# Reshaping a minibinder for FlgN

Our target is FlgN from Eubacteriales, a member of a family of chaperones involved in building the bacterial flagellum. The site is a long stretch of helical surface, with hydrophobic side chains flanked by charged and polar ones. Our 71-residue minibinder meets it with two helices.

Here is the target: MDKNYLEVMLQSLEKKNALLDKILEKSRQQEQDLNNPELSADDFNALVREKAGLIESLTRLDRGFQSVYNKIKAQLEYNRQQYKKEIAAMQHQIREIMDKSNAIQAQEARNKQLAQKKFSGIRDKVKQVRNSQKVVNQYYNNMMKVNYVDSQFLDSKK

And here is the starting binder: MKAKELIKRIEKQIKRAKELAKFYVEIEKLFDDDDDDDDKKIMARMMIQVAIIGIALLTTLKYYIEFYELQ

Structure prediction before any mutation:
């Protein structure tokens, strides 16, 4: 029974890895579109909608993974030697997910800058909203701090 | 840094990502009254997606740390 839960969790991580590949691909296509002066709004919207579908699938996988993990977390902790192979397989998937996450965040930051130049009207409206820079700055400034701590955590576990 | 402290920092960043998403949802609503500006709505939607991707990635990072504590 517990092995069936671990297989579900591993499959979920493998599906998440594949979804992140697709999200990165669509984000790279967005960069190409943003650099194209002849880009139509309809073409860019289509790519945004495709990416939204991938993100919805990603959110659903995370919800399912969390549910299963919460059920078996104590059993994994108590029996970790029994499940050593399965744990190692999941750790491998998670490391790949983390590498792709860094690539996606870098690509998203570049696309944000390109979109702000191309669609300057939203930038002006964002500036008019009170505390706008605080909300945006709080997210992006702290995102880098979390990514840095993540790297230090991984190095200490080697 | 202890795993519990790192998880706490990640949970704070997830909260910030949710605030970012909410902020751009409100920005998108400001353009609902502007019939001529679909391009501005596109940028707001893109930023909502940035925030939601951030939540998903931070959630994975949290479980990664919890999972390594099993060793």
């Amino acid at each position: 029974m517990d092995k069936n839960y671990l297989e579900v969790m591993l499959q979920s991580l493998e599906k998440k890895n594949a979804l992140l590949d697709k999200i990165l691909e669509k984000s790279r296509q967005q960069e190409q579109d943003l650099n194209n002066p002849e880009l139509s709004a309809d073409d860019f919207n289509a790519l945004v909608r495709e990416k939204a579908g991938l993100i919805e699938s990603l959110t659903r996988l995370d919800r399912g993974f969390q549910s299963v993990y919460n059920k078996i977390k104590a059993q994994l902790e108590y029996n970790r030697q029994q499940y050593k192979k399965e744990i190692a397989a999941m750790q491998h998937q998670i490391r790949e997910i983390m590498d792709k996450s860094n690539a996606i965040q870098a690509q998203e930051a570049r696309n944000k800058q390109l979109a702000q130049k191309k669609f300057s009207g939203i930038r002006d409206k964002v500036k008019q909203v009170r505390n706008s820079q605080k909300v945006v700055n709080q997210y992006y400034n702290n995102m880098m701090k979390v990514n840095y701590v993540d790297s230090q955590f991984l190095d200490s576990k080697k | 840094m202890k795993a519990k402290e790192l998880i706490k920092r990640i949970e704070k960043q997830i909260k910030r990502a949710k605030e970012l998403a909410k902020f751009y949802v409100e920005i998108e609503k400001l353009f609902d009254d502007d019939d001529d500006d679909d391009d501005k709505k596109i940028m707001a939607r893109m930023m909502i997606q940035v925030a939601i991707i951030g939540i998903a990635l931070l959630t994975t990072l949290k479980y990664y740390i919890e999972f390594y504590e099993l060793q």

Every structure and binding outcome we discuss is computed, and none is measured. Each step makes swaps in the best design so far and is compared with it.

## Step 1: V50T and Y63G

In the binder's second helix, Val50 grazes the target's Glu108, Tyr139 and Tyr140, while Tyr63 rests against its Phe65, Gln66 and Tyr69, hydrogen bonding to Gln66. The variant is predicted to bind far worse, with no reliable pose. Glycine removes a ring and destabilizes helices, a plausible cause, though V50T may contribute.

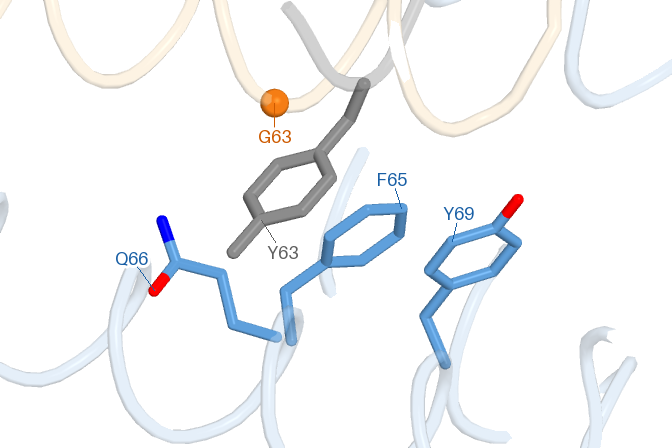
Y63G beside target Phe65, Gln66 and Tyr69, with the old side chain gray, the new orange and target residues blue. The close-ups each come from a single predicted structure, whose polar contacts are dashed; a bond that most other predictions lack is treated as absent in the text.

## Step 2: Q13S, F23Y and E66Q

In the binder's first helix, Gln13 hydrogen bonds to the backbone of target Tyr139, and Phe23 touches target Val126, Val129, Ser132 and Val135. Binder Glu66 brushes target Tyr69 and Lys73. Predicted binding hardly changes, so we keep the starting design. Ser13 loses steady contact, Tyr23 meets target Val146, and Gln66 leans on target Tyr69. Perhaps the old contacts matter little.

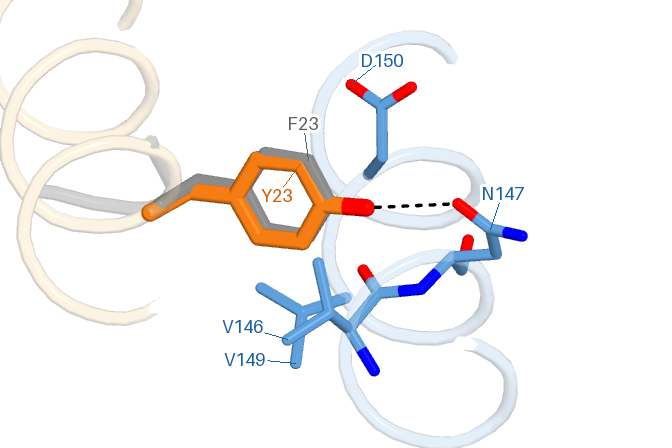
F23Y near target Val146, Asn147, Val149 and Asp150, with the old binder overlaid on the new pose.

## Step 3: I53G, L61V and Y68R

Along the binder's second helix, Ile53 touches target Ile55, Leu61 touches target Met98 and Asp150, and Tyr68 skims target Gln91 and Lys157. We get a large predicted loss. No dependable pose emerges; reduced hydrophobic packing and a glycine in mid-helix could both be responsible.

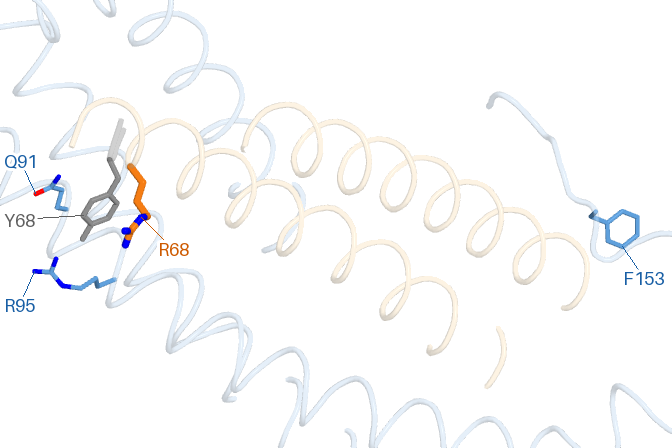
Y68R with target Gln91, Arg95 and Phe153.

## Step 4: L20E and Y63F

Binder Leu20 lies against target Val136 and Tyr139, and binder Tyr63 has its hydrogen bond to target Gln66. This pair is predicted to bind better and becomes the best design so far. Glu20 keeps those neighbors and adds a salt bridge to target Lys112. Phe63 still touches target Gln66 and Tyr69, suggesting the hydroxyl is dispensable. Either swap could explain the gain.

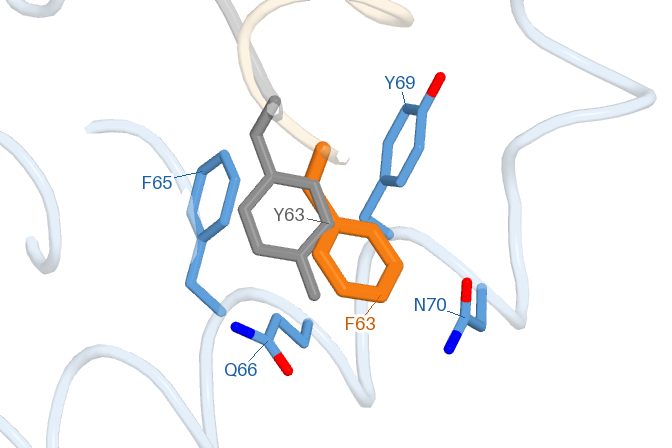
Y63F among target Phe65, Gln66, Tyr69 and Asn70.

## Step 5: D39F

Asp39, near the start of the binder's second helix, touches target Phe119. The swap brings a predicted gain, and we carry it forward. Phe39 keeps that contact and also reaches the target's Leu39, Ser40 and Ala41. Here we can credit a single swap: a broad, nonpolar ring probably suits this largely hydrophobic patch better than a carboxylate.

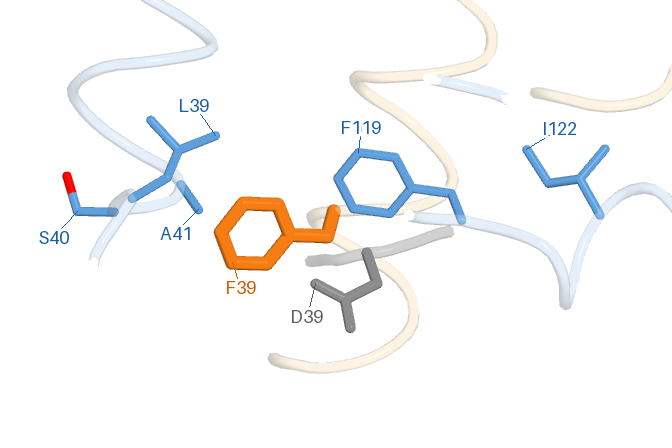
D39F with target Leu39, Ser40, Ala41, Phe119 and Ile122.

## Step 6: K40Y and M46D

Binder Lys40 touches target Ile122, and binder Met46 nestles among target Gln30, Phe44, Asn111 and Ala115. The result is predicted to bind worse. The pose shifts, with Tyr40 still on Ile122. Asp46 gains a hydrogen bond to target Gln30 and a salt bridge to Lys51, but sits near the target's negative Glu108. Repulsion and lost packing may outweigh the new bonds.

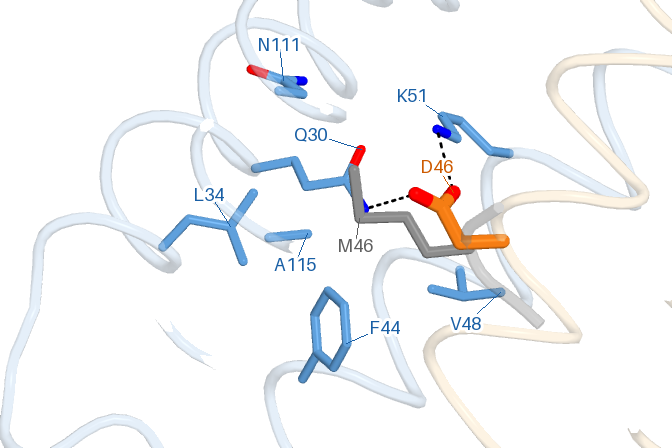
M46D amid target Gln30, Leu34, Phe44, Val48, Lys51, Asn111 and Ala115.

## Step 7: E20M, F39L and Q49M

Binder Glu20 pairs with target Lys112, and Phe39 covers the patch around target Phe119. Binder Gln49 touches target Val48 and Ile55, hydrogen bonding to the Val48 backbone. The predicted loss is large, and no trustworthy pose remains. A charge, a ring and a hydrogen bond donor vanish together, so we cannot apportion blame.

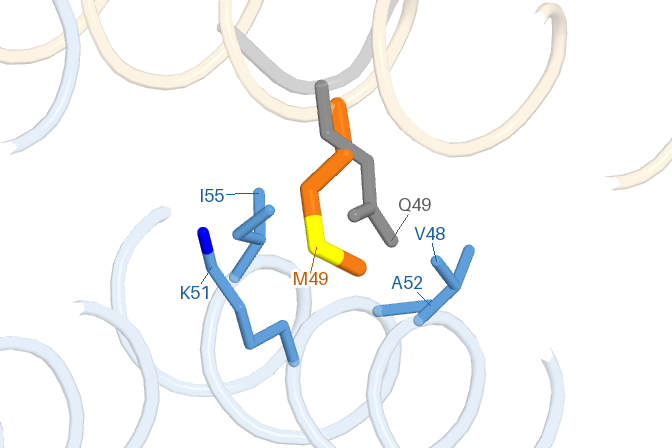
Q49M near target Val48, Lys51, Ala52 and Ile55, with the variant overlaid on the earlier pose.

## Step 8: D37N

Asp37, in the binder's connecting loop, has no lasting target contact. The design is predicted to bind about as well, and we leave the swap behind. Asn37 only grazes target Ala41 and Asp42, so charge here probably matters little.

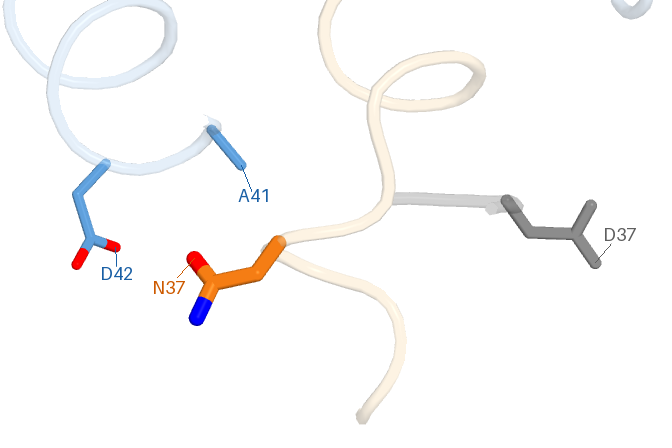
D37N near target Ala41 and Asp42, with the old binder overlaid on the new pose.

## Step 9: F23D and L30M

Binder Phe23 now touches target Val126 and Phe153, while binder Leu30 brushes target Lys125. There is no clear predicted gain or loss, and neither swap stays. In a shifted pose, Asp23 forms a salt bridge with target Arg130, and Met30 meets target Lys125 and Val129. This part of the first helix seems tolerant.

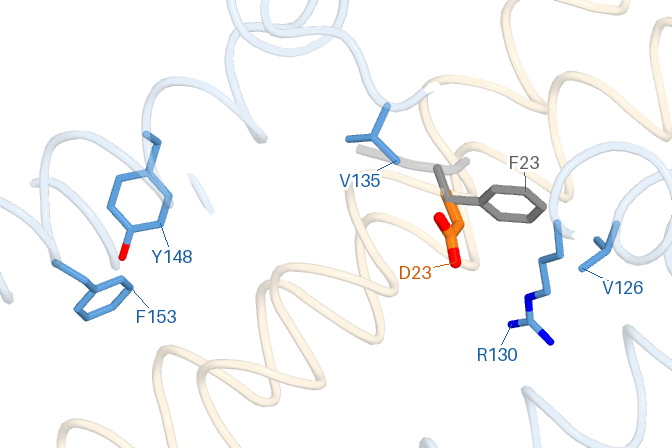
F23D with target Val126, Arg130, Val135, Tyr148 and Phe153.

## Step 10: F39E and F63Y

Binder Phe39 spans target Leu39, Ser40, Ala41 and Phe119; binder Phe63 touches target Gln66 and Tyr69. Together, the swaps are predicted to bind far worse. Glu39 retains only Phe119, and Tyr63 only Gln66. Thinner packing at both ends of the helix is the likely reason.

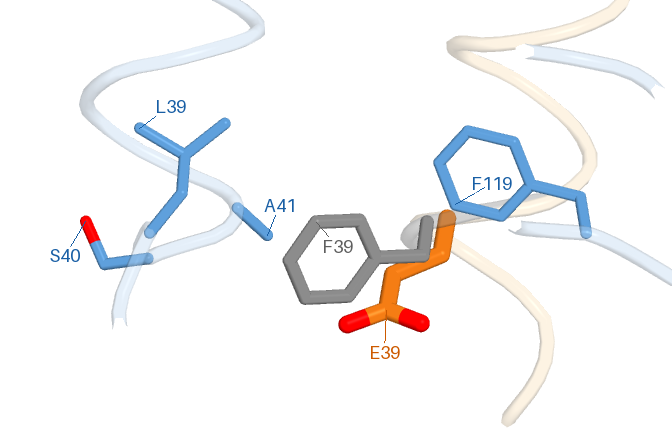
F39E beside target Leu39, Ser40, Ala41 and Phe119.

## Step 11: Q49F and E66Y

Binder Gln49 hydrogen bonds to the backbone of target Val48, and binder Glu66 skims target Tyr69 and Lys73. A large predicted loss follows. The pose moves: Phe49 meets target Lys51, Ile55 and Glu108, Tyr66 hydrogen bonds to target Glu77, and binder Glu20 loses its salt bridge. Like methionine, phenylalanine cannot make Gln49's hydrogen bond, which may be the common problem.

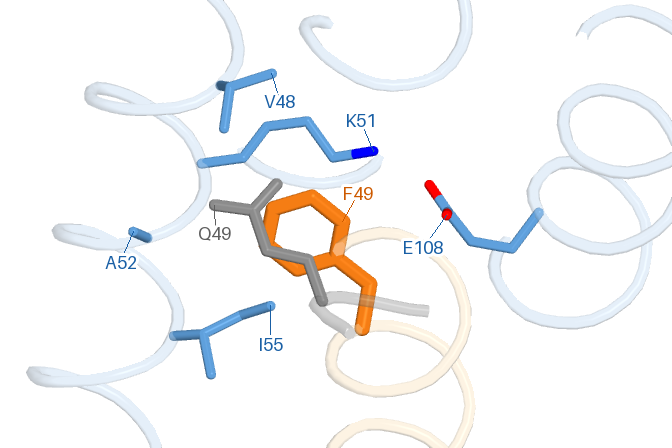
Q49F with target Val48, Lys51, Ala52, Ile55 and Glu108.

## Step 12: R16T, I53E and L70Q

Binder Arg16 has no steady partner, and Ile53 touches target Ile55 and Glu108. Binder Leu70 lies against target Tyr69, Leu76 and Glu77. This variant is predicted to bind much worse. Thr16 also lacks a partner, Glu53 brings negative charge close to Glu108, and Gln70 keeps only a backbone hydrogen bond to target Arg80. Repulsion and lost packing probably both count.

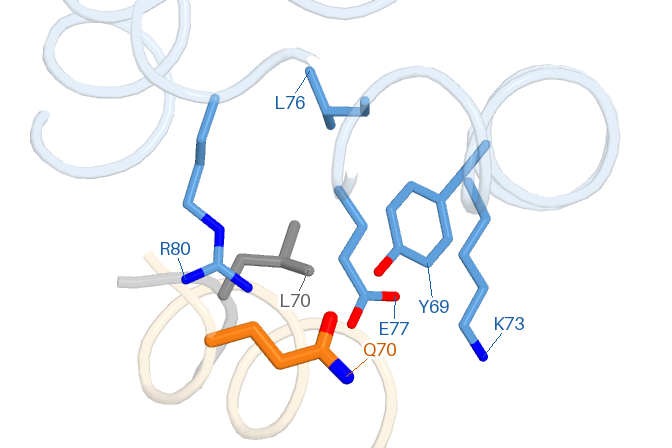
L70Q near target Tyr69, Lys73, Leu76, Glu77 and Arg80.

## Step 13: F39E and A44L

Binder Phe39 covers its patch around target Phe119, while binder Ala44 just reaches target Ile122. The outcome is a predicted loss. Leu44 settles against Ile122, but Glu39 again keeps only Phe119. That fits step 5, where the ring is favored over an acid.

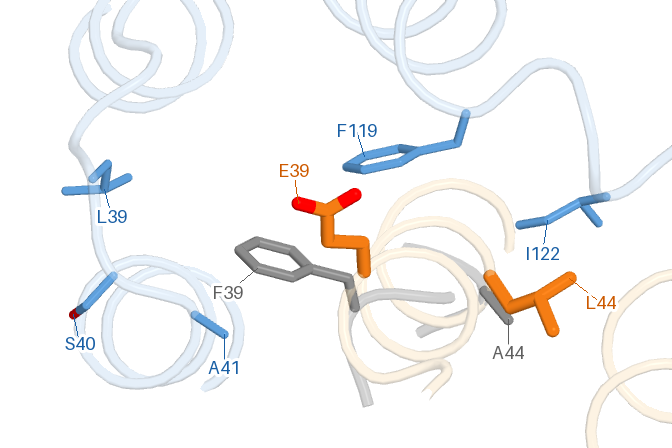
F39E and A44L with target Leu39, Ser40, Ala41, Phe119 and Ile122.

## Step 14: V50I

Binder Val50 now rests against target Glu108. Predicted binding stays about level, so valine remains. The pose shifts and Ile50 also reaches target Lys112, but the extra contact apparently adds little.

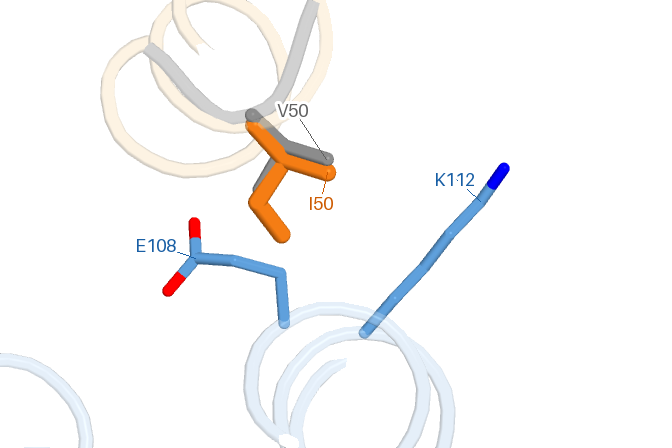
V50I beside target Glu108 and Lys112.

## Step 15: F23Y, I27M and E66M

Binder Phe23 and Ile27 both touch target Val126, with Phe23 also on Phe153; binder Glu66 grazes target Tyr69 and Lys73. The trio is predicted to bind worse. In a shifted pose, Tyr23 reaches target Arg130, Met27 adds target Ile122, and Met66 brushes Tyr69. Binder Tyr64 loses a hydrogen bond to target Lys16, and binder Lys40 nears target Lys125. These indirect changes may matter, but the contacts give no clear explanation.

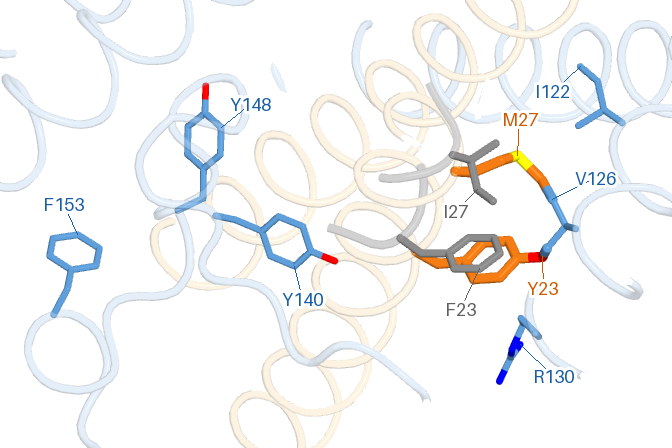
F23Y and I27M with target Ile122, Val126, Arg130, Tyr140, Tyr148 and Phe153.

## Step 16: A56S, L57A and T59I

In the binder's second helix, Ala56 skims target Leu58 and Asp62, Leu57 touches target Ser101 and Ile104, and Thr59 has no steady contact. We see a predicted gain and keep all three swaps. Ser56 hydrogen bonds to target Lys16 and Asp62, Ala57 meets target Gln105, and Ile59 lies against target Asp62 and Gln66. The pose shifts, and binder Glu20 loses its salt bridge. The smaller alanine may let the helix reseat while its neighbors engage, though no swap is tested alone.

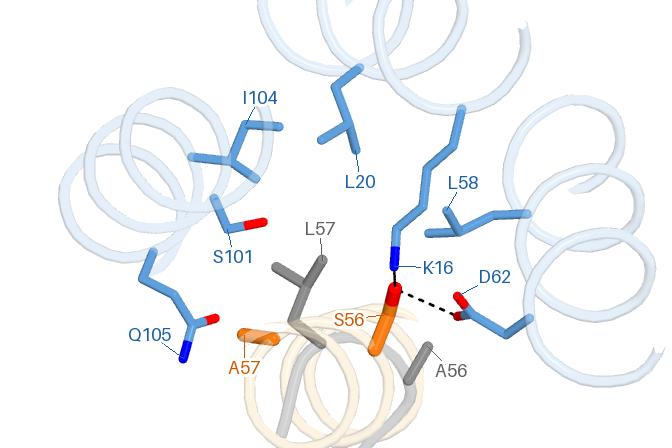
L57A and A56S among target Lys16, Leu20, Leu58, Asp62, Ser101, Ile104 and Gln105.

## The resulting design

That design is the best overall, carrying L20E, D39F, A56S, L57A, T59I and Y63F. It is predicted to bind far better than the start, with a confidently modelled interface.

Here is its sequence: MKAKELIKRIEKQIKRAKEEAKFYVEIEKLFDDDDDDDFKKIMARMMIQVAIIGISALITLKFYIEFYELQ

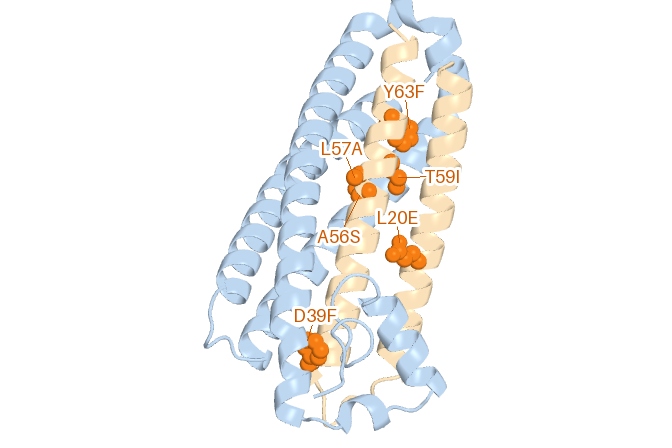
The final complex, with the target pale blue, the binder pale orange and side chains that differ from the start as orange spheres.

## What FlgN wants from a binder

The predictions favor an interface carried by the binder's second helix; the first helix's contacts wander between poses. The clearest preference is phenylalanine at binder position 39, against target Phe119. With less certainty, they favor hydrophobic side chains at binder positions 46, 53, 59 and 70, phenylalanine at 63, and alanine at 57. Binder Met43, Tyr64 and Phe67 also pack against the target, but are untested.

The favored polar residues have specific partners: binder Gln49 with the backbone of target Val48, and binder Ser56 with target Lys16 and Asp62. The predictions argue against acids at binder position 39 or at 46 and 53 near target Glu108, glycine within the second helix, and nonpolar replacements for Gln49. Most of these warnings come from combined swaps, so treat them as tendencies.